# An antibody Fv against a Streptomyces DUF2267 domain-containing protein

Target sequence: MQLEEFLDDIRVRGGYDSPLSAAQAAEAALEILGAHLVGDDLIDLARLLPHQCTPVLACTAPASEPLTPSAFIAAVADRTDGDLLAGRRHATAVLSAITAAADEAVLTRLITQLPPGYDELFGHAEPVVATSA

Starting Fv: VH: DVQLQESGPSLVKPSQTLSLTCSVTGDNSKLPFWSWIRKFPGNRLEYMGYVFYEDETVYNPSLKSRISITRDTSKNQYYLDLNSVTTEDTATYYCANLPLDYWGQGTLVTVSA VL: DIVLTQSPATLSVTPGNSVSLSCRASQSIYINLHWYQQKSHESPRLLIKAAGRLASGIPSRFSGSGSGTDFTLSINSVETEDFGMYFCQQFAGKPPTFGGGTKLEIK

Structure prediction before any mutation:
Amino acid sequence: MQLEEFLDDIRVRGGYDSPLSAAQAAEAALEILGAHLVGDDLIDLARLLPHQCTPVLACTAPASEPLTPSAFIAAVADRTDGDLLAGRRHATAVLSAITAAADEAVLTRLITQLPPGYDELFGHAEPVVATSA
Amino acid sequence: DVQLQESGPSLVKPSQTLSLTCSVTGDNSKLPFWSWIRKFPGNRLEYMGYVFYEDETVYNPSLKSRISITRDTSKNQYYLDLNSVTTEDTATYYCANLPLDYWGQGTLVTVSA
Amino acid sequence: DIVLTQSPATLSVTPGNSVSLSCRASQSIYINLHWYQQKSHESPRLLIKAAGRLASGIPSRFSGSGSGTDFTLSINSVETEDFGMYFCQQFAGKPPTFGGGTKLEIK
């Protein structure tokens, strides 16, 4: 997959005004996601995405526990100097674009390596009519 | 924190293999990618390649037939082997992680008869 | 290979003044452009990730901008410890490449 296609998909999903904003969201979300993956999971994700994403996924952050979906959103918000709504926007835009890029087997294995609840961020099915928040 | 230190010979004869070691101290469980970079006389930097977790490697195509990057996880060490060197391989060699935010001090290797 | 052309090759500045360093890519690299500082007898130090994101521990007087082919590193109010070599680097193409560098020196 080409980087331009991946970033344009993120731009549309996140409703960003520019490719720059989409690329910044991707850098933040991918860096945090990569810190939760080890071994074959990290390799498989790096191979699915444009090769320019590989150094972003290879973060050197200190050891940490895997983040819950809400903590992931908060980490993305903090990394992008935004509020929690912005963090959720970035997280869903990037993770759902990964869903579009990945085959089903890789996506399923990726999600099962993460804490419960990430399927929503990746854009896996929720009931069609979510309760109004 | 992570600290990196290159070691190996400072002088290598043409046609020999240049072999360098990168020793890592600190928490290396978070360093899945490991790179070698060199700086030629005249301040030109060249990315040589990296090794990833399961001994997967990515090499600069200009070096692909001569280069080998490997690791020993039990020693927290990463290695560069560059075969069939010439005087044009004289450079300062650095090890670094893939996002290139941790660098070793560098070691000057001179290739001379 | 993607060629990164840095300009100027040497930039002389009086401490306290602000400067901008240019890096131009031979083709679009989007935001996959990183900036490094290297002082004499030291290893390179990452300053800016992804065109504009300040690396951890780097003073806020450094900033980066640009996308596509034209990128700028700005240093607001240069301090004496800022003198040295500056390199841009891309990870968009294979192989990754570095620019030829800009030497920042005291005027």
């Amino acid at each position: 997959m080409q980087l331009e296609e991946f970033l344009d998909d993120i731009r549309v999903r996140g409703g960003y005004d520019s490719p720059l904003s989409a690329a910044q969201a991707a850098e933040a979300a991918l860096e945090i996601l990569g810190a939760h993956l080890v071994g074959d999971d990290l390799i498989d994700l790096a191979r699915l995405l444009p090769h320019q994403c590989t150094p972003v996924l290879a973060c050197t952050a200190p050891a940490s526990e895997p983040l819950t979906p809400s903590a992931f959103i908060a980490a993305v918000a903090d990394r992008t100097d935004g509020d929690l709504l912005a963090g959720r926007r970035h997280a869903t835009a990037v993770l759902s674009a990964i869903t579009a890029a990945a085959d089903e087997a890789v996506l399923t294995r990726l999600i099962t390596q993460l804490p419960p609840g990430y399927d929503e961020l990746f854009g896996h099915a929720e009931p069609v009519v979510a309760t109004s928040a | 924190d992570v600290q990196l230190q290159e070691s190996g010979p400072s002088l290598v004869k043409p046609s020999q293999t240049l072999s360098l070691t990168c020793s890592v101290t600190g928490d290396n469980s978070k360093l899945p990618f490991w790179s070698w970079i060199r700086k030629f006389p005249g301040n030109r930097l060249e990315y040589m390649g990296y090794v990833f977790y399961e001994d997967e490697t990515v090499y600069n195509p200009s070096l692909k037939s001569r280069i080998s990057i490997t690791r020993d996880t039990s020693k927290n060490q990463y290695y560069l082997d560059l075969n069939s060197v010439t005087t044009e391989d004289t450079a300062t060699y650095y090890c670094a992680n893939l996002p290139l935010d941790y660098w070793g001090q560098g070691t000057l290797v001179t290739v001379s008869a | 290979d993607i060629v990164l052309t840095q300009s100027p090759a040497t930039l002389s500045v009086t401490p306290g003044n602000s400067v901008s360093l240019s890096c131009r890519a031979s083709q679009s690299i989007y935001i996959n452009l990183h900036w490094y500082q290297q002082k004499s007898h030291e290893s390179p130090r990452l300053l800016i990730k992804a065109a504009g994101r300040l690396a951890s521990g780097i003073p806020s007087r450094f900033s980066g901008s640009g996308s596509g082919t034209d990128f700028t590193l700005s240093i607001n109010s240069v301090e004496t410890e800022d003198f040295g070599m500056y390199f841009c680097q891309q990870f968009a193409g294979k192989p990754p490449t570095f620019g030829g560098g800009t030497k920042l020196e005291i005027k």

The site is mostly helical, running from target Leu3 and Leu7 past the acidic Glu27 and Glu31 to the stretch between Asp40 and Pro62. Binder residues are marked HC (heavy chain) or LC (light chain), and unmarked residues belong to the target. Numbering is sequential along each chain. All structures and binding outcomes here are predicted, and none is measured.

## The light-chain face

Round 1 swaps LC Tyr30 to Phe and LC Ala50 to Pro. The tyrosine rests on Leu3 and Leu7, the alanine on Glu27. With both swaps in place, predicted affinity roughly holds, and the starting design is retained. The phenylalanine keeps both leucines and adds Pro19 and Ala23, while the proline only grazes Glu27. The tyrosine hydroxyl appears dispensable.

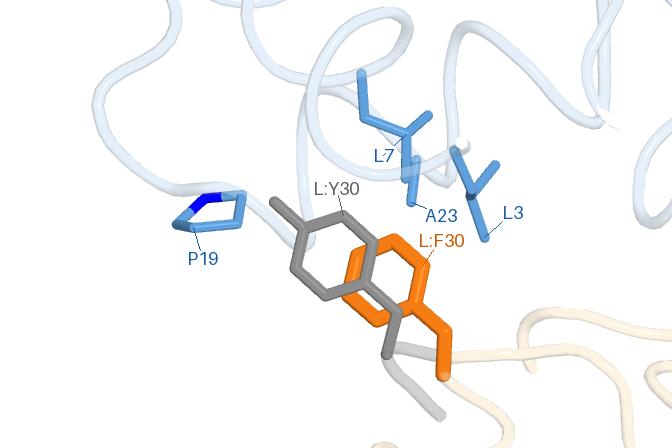
LC Tyr30 to Phe near Leu3, Leu7, Pro19 and Ala23, with the old side chain gray, the new one orange and target residues blue. These views use one predicted model apiece and draw its polar contacts as dashes; a bond that most other predictions lack is treated as absent in the text.

Round 2 swaps LC Lys49 to Arg and LC Gly93 to Gln. The lysine forms a salt bridge with Glu31, and the glycine brushes His51. Against the best design so far, the pair is predicted to make a far poorer binder. No reliable bound structure emerges, so contacts cannot explain the loss.

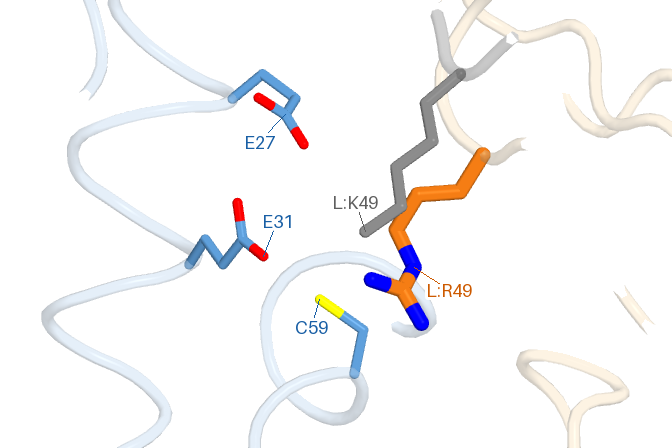
LC Lys49 to Arg, with Glu27, Glu31 and Cys59.

Round 3 swaps LC Tyr30 to Ser and LC Arg53 to Lys. The tyrosine covers Leu3 and Leu7, while the arginine pairs with Glu27 and Glu31 beside Arg79. Introducing both is expected to lower binding sharply. The serine leaves the leucines, and the lysine loses both salt bridges but stays near the positive Arg79. Either loss could be responsible.

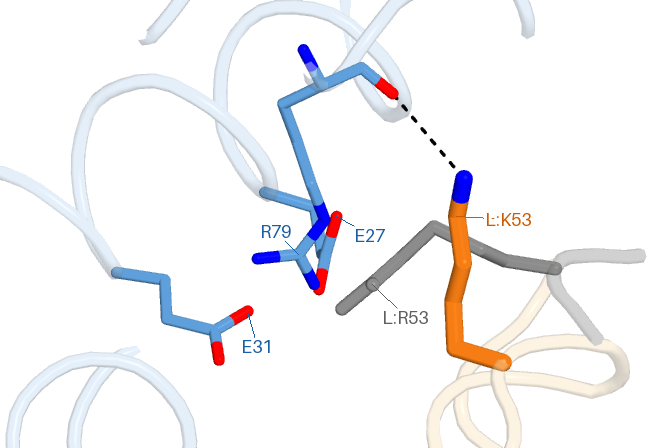
LC Arg53 to Lys, with Glu27, Glu31 and Arg79.

Round 4 swaps LC Lys49 to Ile and LC Ala92 to Ile. The lysine pairs with Glu31, and the alanine makes backbone hydrogen bonds to His51 and Gln52. For this pair, modelled binding is much looser. LC Ile49 cannot form the salt bridge, and LC Ile92 lies against Gln52, keeping only that hydrogen bond. Both lost polar contacts may contribute.

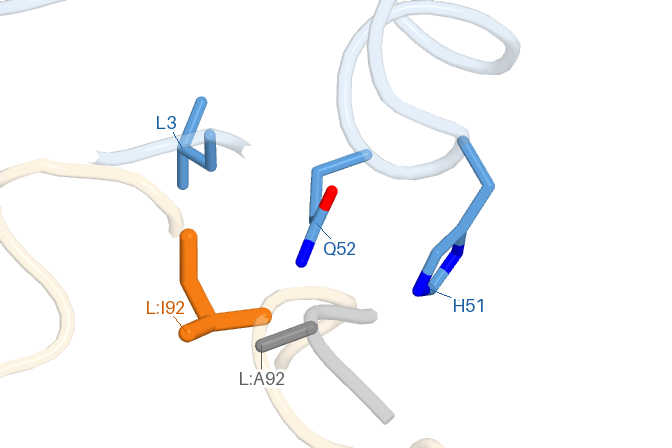
LC Ala92 to Ile, with Leu3, His51 and Gln52.

Round 5 swaps LC Phe91 to Tyr, where the ring sits against Pro55. The prediction is that this leaves the Fv binding more tightly, and the swap is carried forward. The ring stays on Pro55, and the added hydroxyl plausibly helps by hydrogen bonding to Glu27. The heavy chain also adjusts: HC Tyr53 bonds to the Gly39 backbone, and HC Asp55 replaces HC Glu56 as the partner of Arg47.

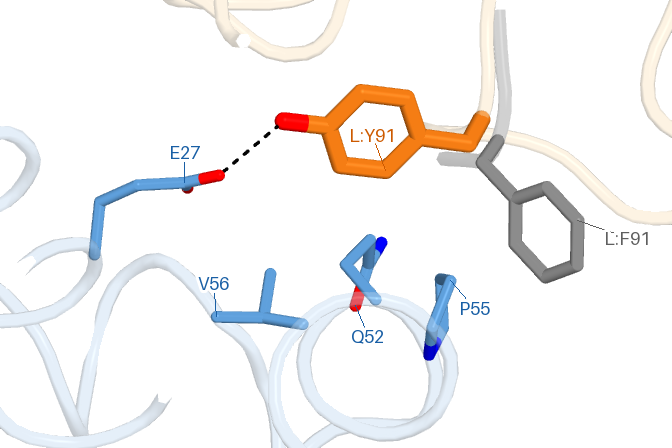
LC Phe91 to Tyr, with Glu27, Gln52, Pro55 and Val56.

## CDR-H3, CDR-H2 and CDR-L1

Round 6 swaps HC Pro99 to Phe at a CDR-H3 position touching Cys59. Computation places the variant far below the best design so far. It has no dependable binding pose. A large aromatic group may not fit here, or the loop may need proline's backbone constraint.

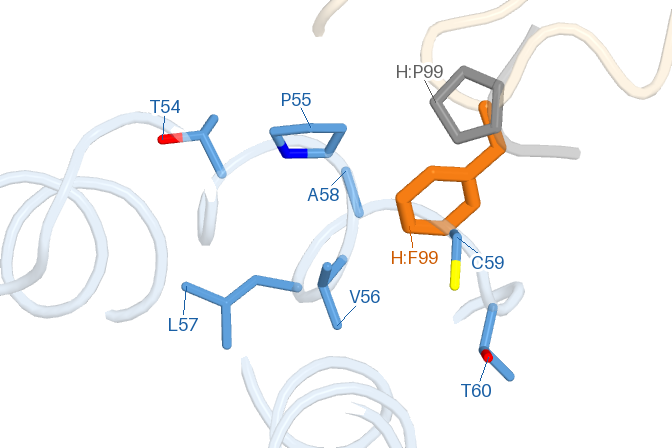
HC Pro99 to Phe, laid onto the earlier design's pose beside Thr54 through Thr60.

Round 7 swaps HC Tyr53 to Gln and HC Pro99 to Thr. The tyrosine bonds to the Gly39 backbone and lies over Leu42 and Ile43, and the proline meets Cys59. When both go into the binder, predicted affinity falls steeply. The glutamine keeps only Ile43, and neighbouring HC Phe52 loses Leu42 and Ala46. The threonine reaches Pro55 and Cys59, so thinner CDR-H2 packing or a looser CDR-H3 could be the cause.

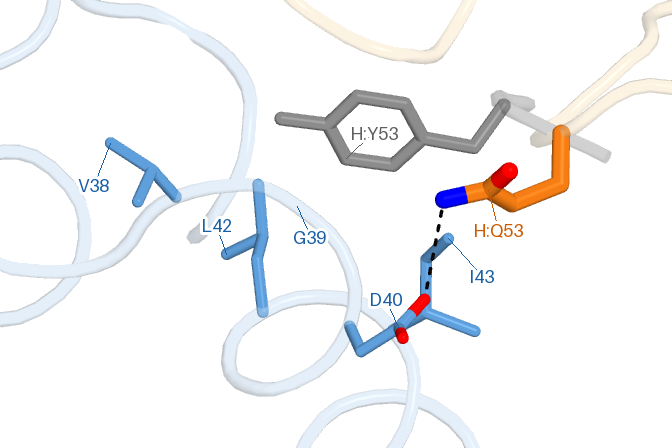
HC Tyr53 to Gln, with Val38, Gly39, Asp40, Leu42 and Ile43.

Round 8 combines HC Pro99 to Thr with LC Ile31 to Val. The proline contacts Cys59, and the isoleucine contacts Ala23 and Gln24. Compared with the best design so far, the result is predicted to be a much weaker binder. The threonine retains Cys59, and the valine trades Gln24 for Leu20. These modest shifts hardly explain the drop, although losing the proline is again a suspect.

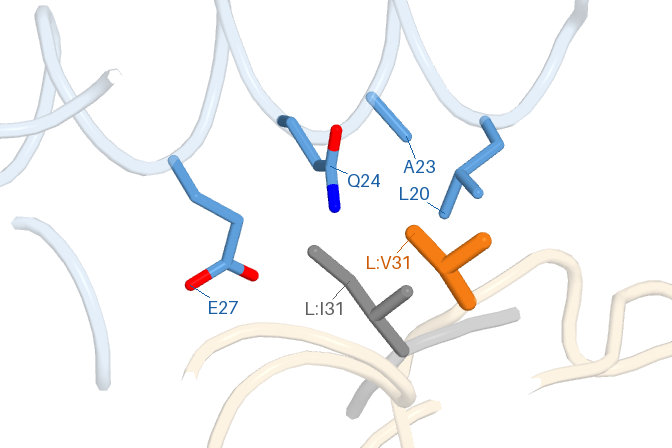
LC Ile31 to Val, with Leu20, Ala23, Gln24 and Glu27.

Round 9 swaps HC Phe52 to Leu and LC Ile31 to Ala. The phenylalanine sits among Leu42, Ile43, Ala46 and Thr54, the isoleucine against Ala23 and Gln24. Introducing the two is expected to reduce binding greatly. The complex cannot be modelled with confidence. Both swaps shrink hydrophobic side chains, which may leave too little surface buried.

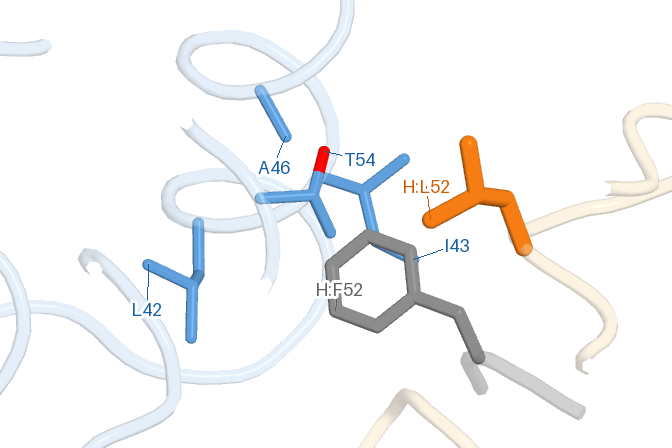
HC Phe52 to Leu, with Leu42, Ile43, Ala46 and Thr54.

## CDR-L3 and the heavy-chain loops

Round 10 swaps LC Ala92 to Tyr and LC Gly93 to Ser. The alanine makes a backbone hydrogen bond to Gln52, and the glycine skims His51. For this pair, modelled binding is tighter, and both swaps are kept. The tyrosine lies on Leu3, hydrogen bonds to Glu4 and makes backbone bonds to His51 and Gln52. The serine still scarcely meets His51. The contacts suggest a benefit from reaching the target's first helix, though neither swap is tested alone.

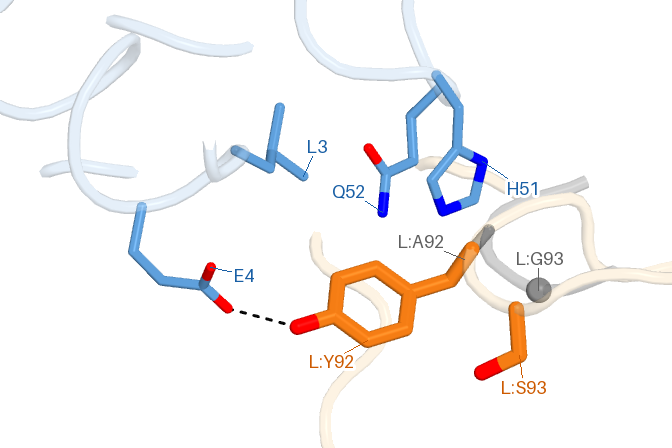
LC Ala92 to Tyr and LC Gly93 to Ser, with Leu3, Glu4, His51 and Gln52.

Round 11 swaps HC Tyr53 to Ile and HC Pro99 to Phe. The tyrosine now bonds to Asp40 and touches Ile43, while the proline meets Pro55 and Cys59. By prediction, these leave the Fv binding far less tightly. No trustworthy pose is found. The phenylalanine alone has that effect in round 6, so the isoleucine's share is unknown.

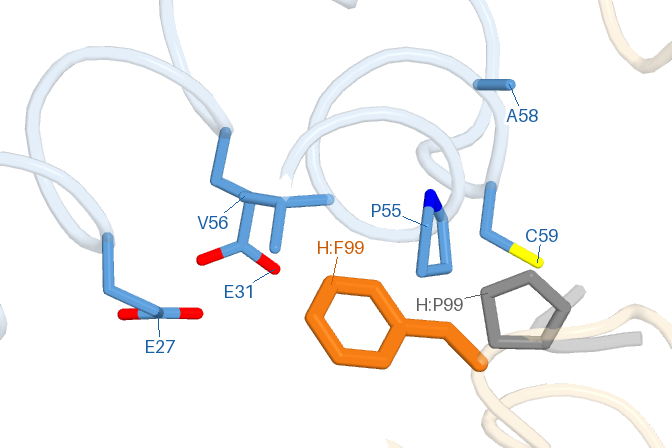
HC Pro99 to Phe, with Glu27, Glu31, Pro55, Val56, Ala58 and Cys59.

Round 12 swaps HC Lys30 to Arg and returns LC Tyr91 to Phe. The lysine bonds to the backbones of Gly34, Leu37, Leu57 and Thr60, and the tyrosine rests on Pro55. The computed outcome is far below the best design so far. The arginine keeps those bonds but loses contact with Ala58, and the phenylalanine keeps Pro55, so the contacts explain little. Lysine's compact amine may suit the backbone carbonyls better, and round 5 suggests that removing the hydroxyl also carries a cost.

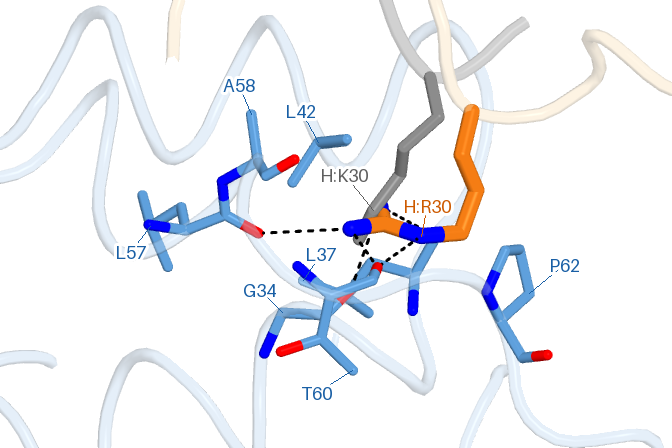
HC Lys30 to Arg, with Gly34, Leu37, Leu57, Ala58, Thr60 and Pro62.

## CDR-L1 and the heavy-chain loops

Round 13 swaps HC Asn28 to Thr and LC Asn32 to Tyr. The first asparagine has no stable target contact, and the second only brushes Leu3 and Gln52. With these in the binder, predicted affinity rises, and both are carried forward. The tyrosine settles against Leu3 and Gln52, and LC Tyr91 also gains Gln52, although LC Lys49 loses its salt bridge. The ring probably fills a gap, but an indirect effect of the threonine, which makes no lasting contact, remains possible.

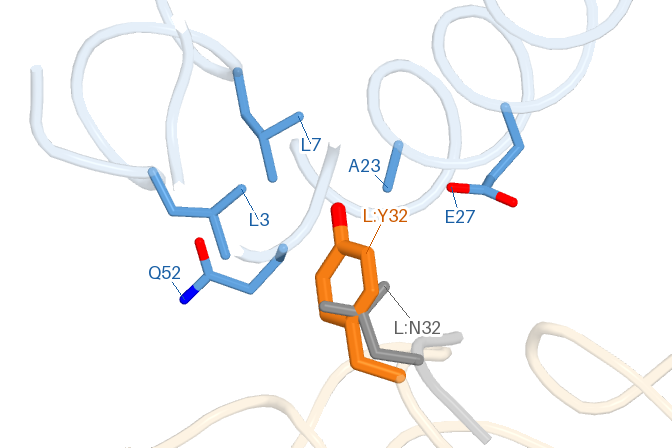
LC Asn32 to Tyr, with Leu3, Leu7, Ala23, Glu27 and Gln52.

Round 14 swaps HC Asp101 to Glu and LC Tyr32 to Gln. The aspartate has no regular target partner, while the tyrosine lies against Leu3 and Gln52. Introducing both is expected to lower binding substantially. The glutamine exchanges that packing for a hydrogen bond to Glu27, and the new glutamate stays unengaged. HC Asp55 also loses Arg47. A polar contact seems a poor substitute for the ring, though the heavy-chain swap may contribute.

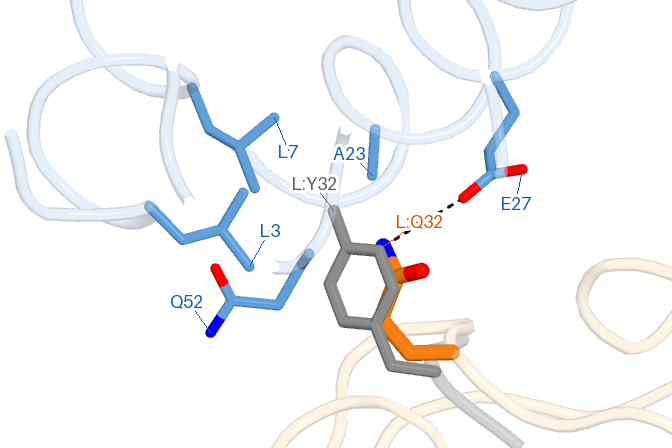
LC Tyr32 to Gln, with Leu3, Leu7, Ala23, Glu27 and Gln52.

Round 15 swaps HC Pro99 to Ile and LC Tyr32 to His. The proline touches Pro55 and Cys59, the tyrosine Leu3 and Gln52. Here, modelled binding is much looser. Both new residues keep those partners, and the isoleucine adds Ala58, so direct contacts do not account for the result. Altered loop geometry or the smaller ring may matter, and LC Tyr91 does slip off Gln52.

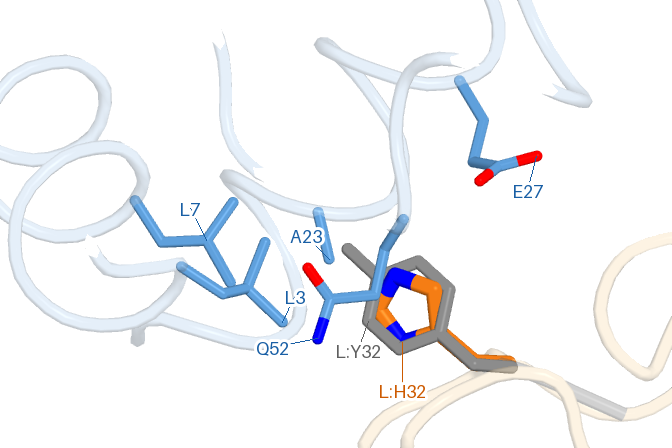
LC Tyr32 to His, with Leu3, Leu7, Ala23, Glu27 and Gln52.

Round 16 swaps HC Asp55 to Ser and LC Tyr30 to His. The aspartate pairs with Arg47, and the tyrosine covers Leu7 and Pro19. This variant is predicted to bind far more loosely. The serine has no stable contact, and the histidine only grazes Glu4 and Leu7. The missing salt bridge, the reduced hydrophobic packing or both probably explain the decline.

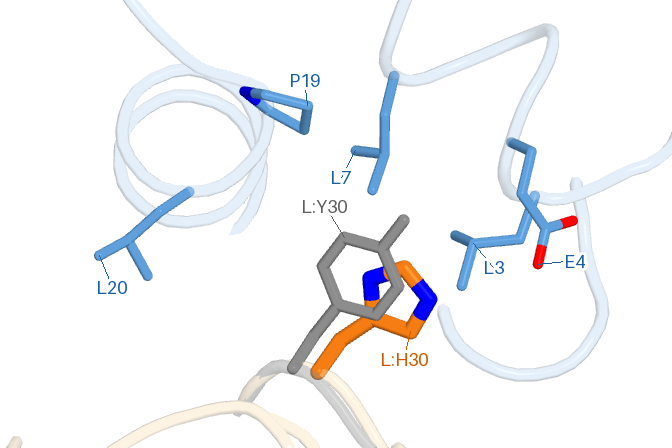
LC Tyr30 to His, with Leu3, Glu4, Leu7, Pro19 and Leu20.

## The whole interface

The best design overall comes from round 13. It carries HC Asn28 to Thr, LC Asn32 to Tyr, LC Phe91 to Tyr, LC Ala92 to Tyr and LC Gly93 to Ser. It is predicted to bind far better than the starting Fv, with a confidently modelled interface.

Final Fv: VH: DVQLQESGPSLVKPSQTLSLTCSVTGDTSKLPFWSWIRKFPGNRLEYMGYVFYEDETVYNPSLKSRISITRDTSKNQYYLDLNSVTTEDTATYYCANLPLDYWGQGTLVTVSA VL: DIVLTQSPATLSVTPGNSVSLSCRASQSIYIYLHWYQQKSHESPRLLIKAAGRLASGIPSRFSGSGSGTDFTLSINSVETEDFGMYFCQQYYSKPPTFGGGTKLEIK

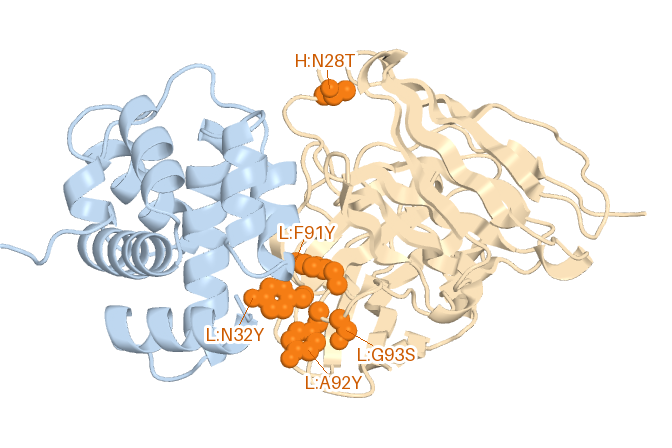
The final complex, with the target pale blue, the binder pale orange and side chains that differ from the start as orange spheres.

On the light chain, the predictions favor large aromatic side chains. Tyrosines at LC 32 and LC 92 engage Leu3 and Gln52, and LC Tyr91 covers Pro55, the only gain traced to a single swap. LC 30 accepts Tyr or Phe against Leu7 and Pro19. LC Ile31 against Ala23 and LC Arg53 opposite Glu31 complete this face.

On the heavy chain, they favor HC Lys30 among the target's backbone carbonyls, aromatic HC Phe52 and HC Tyr53 over Ile43, an acidic partner for Arg47, and HC Pro99 against Pro55 and Cys59.

They disfavor replacing that proline, shrinking the hydrophobic contact residues and trading rings for smaller polar groups. Even exchanges between Lys and Arg appear only in variants predicted to be much weaker. Apart from HC Pro99 to Phe, these cautions rest on paired swaps, so the cost of each individual change remains uncertain.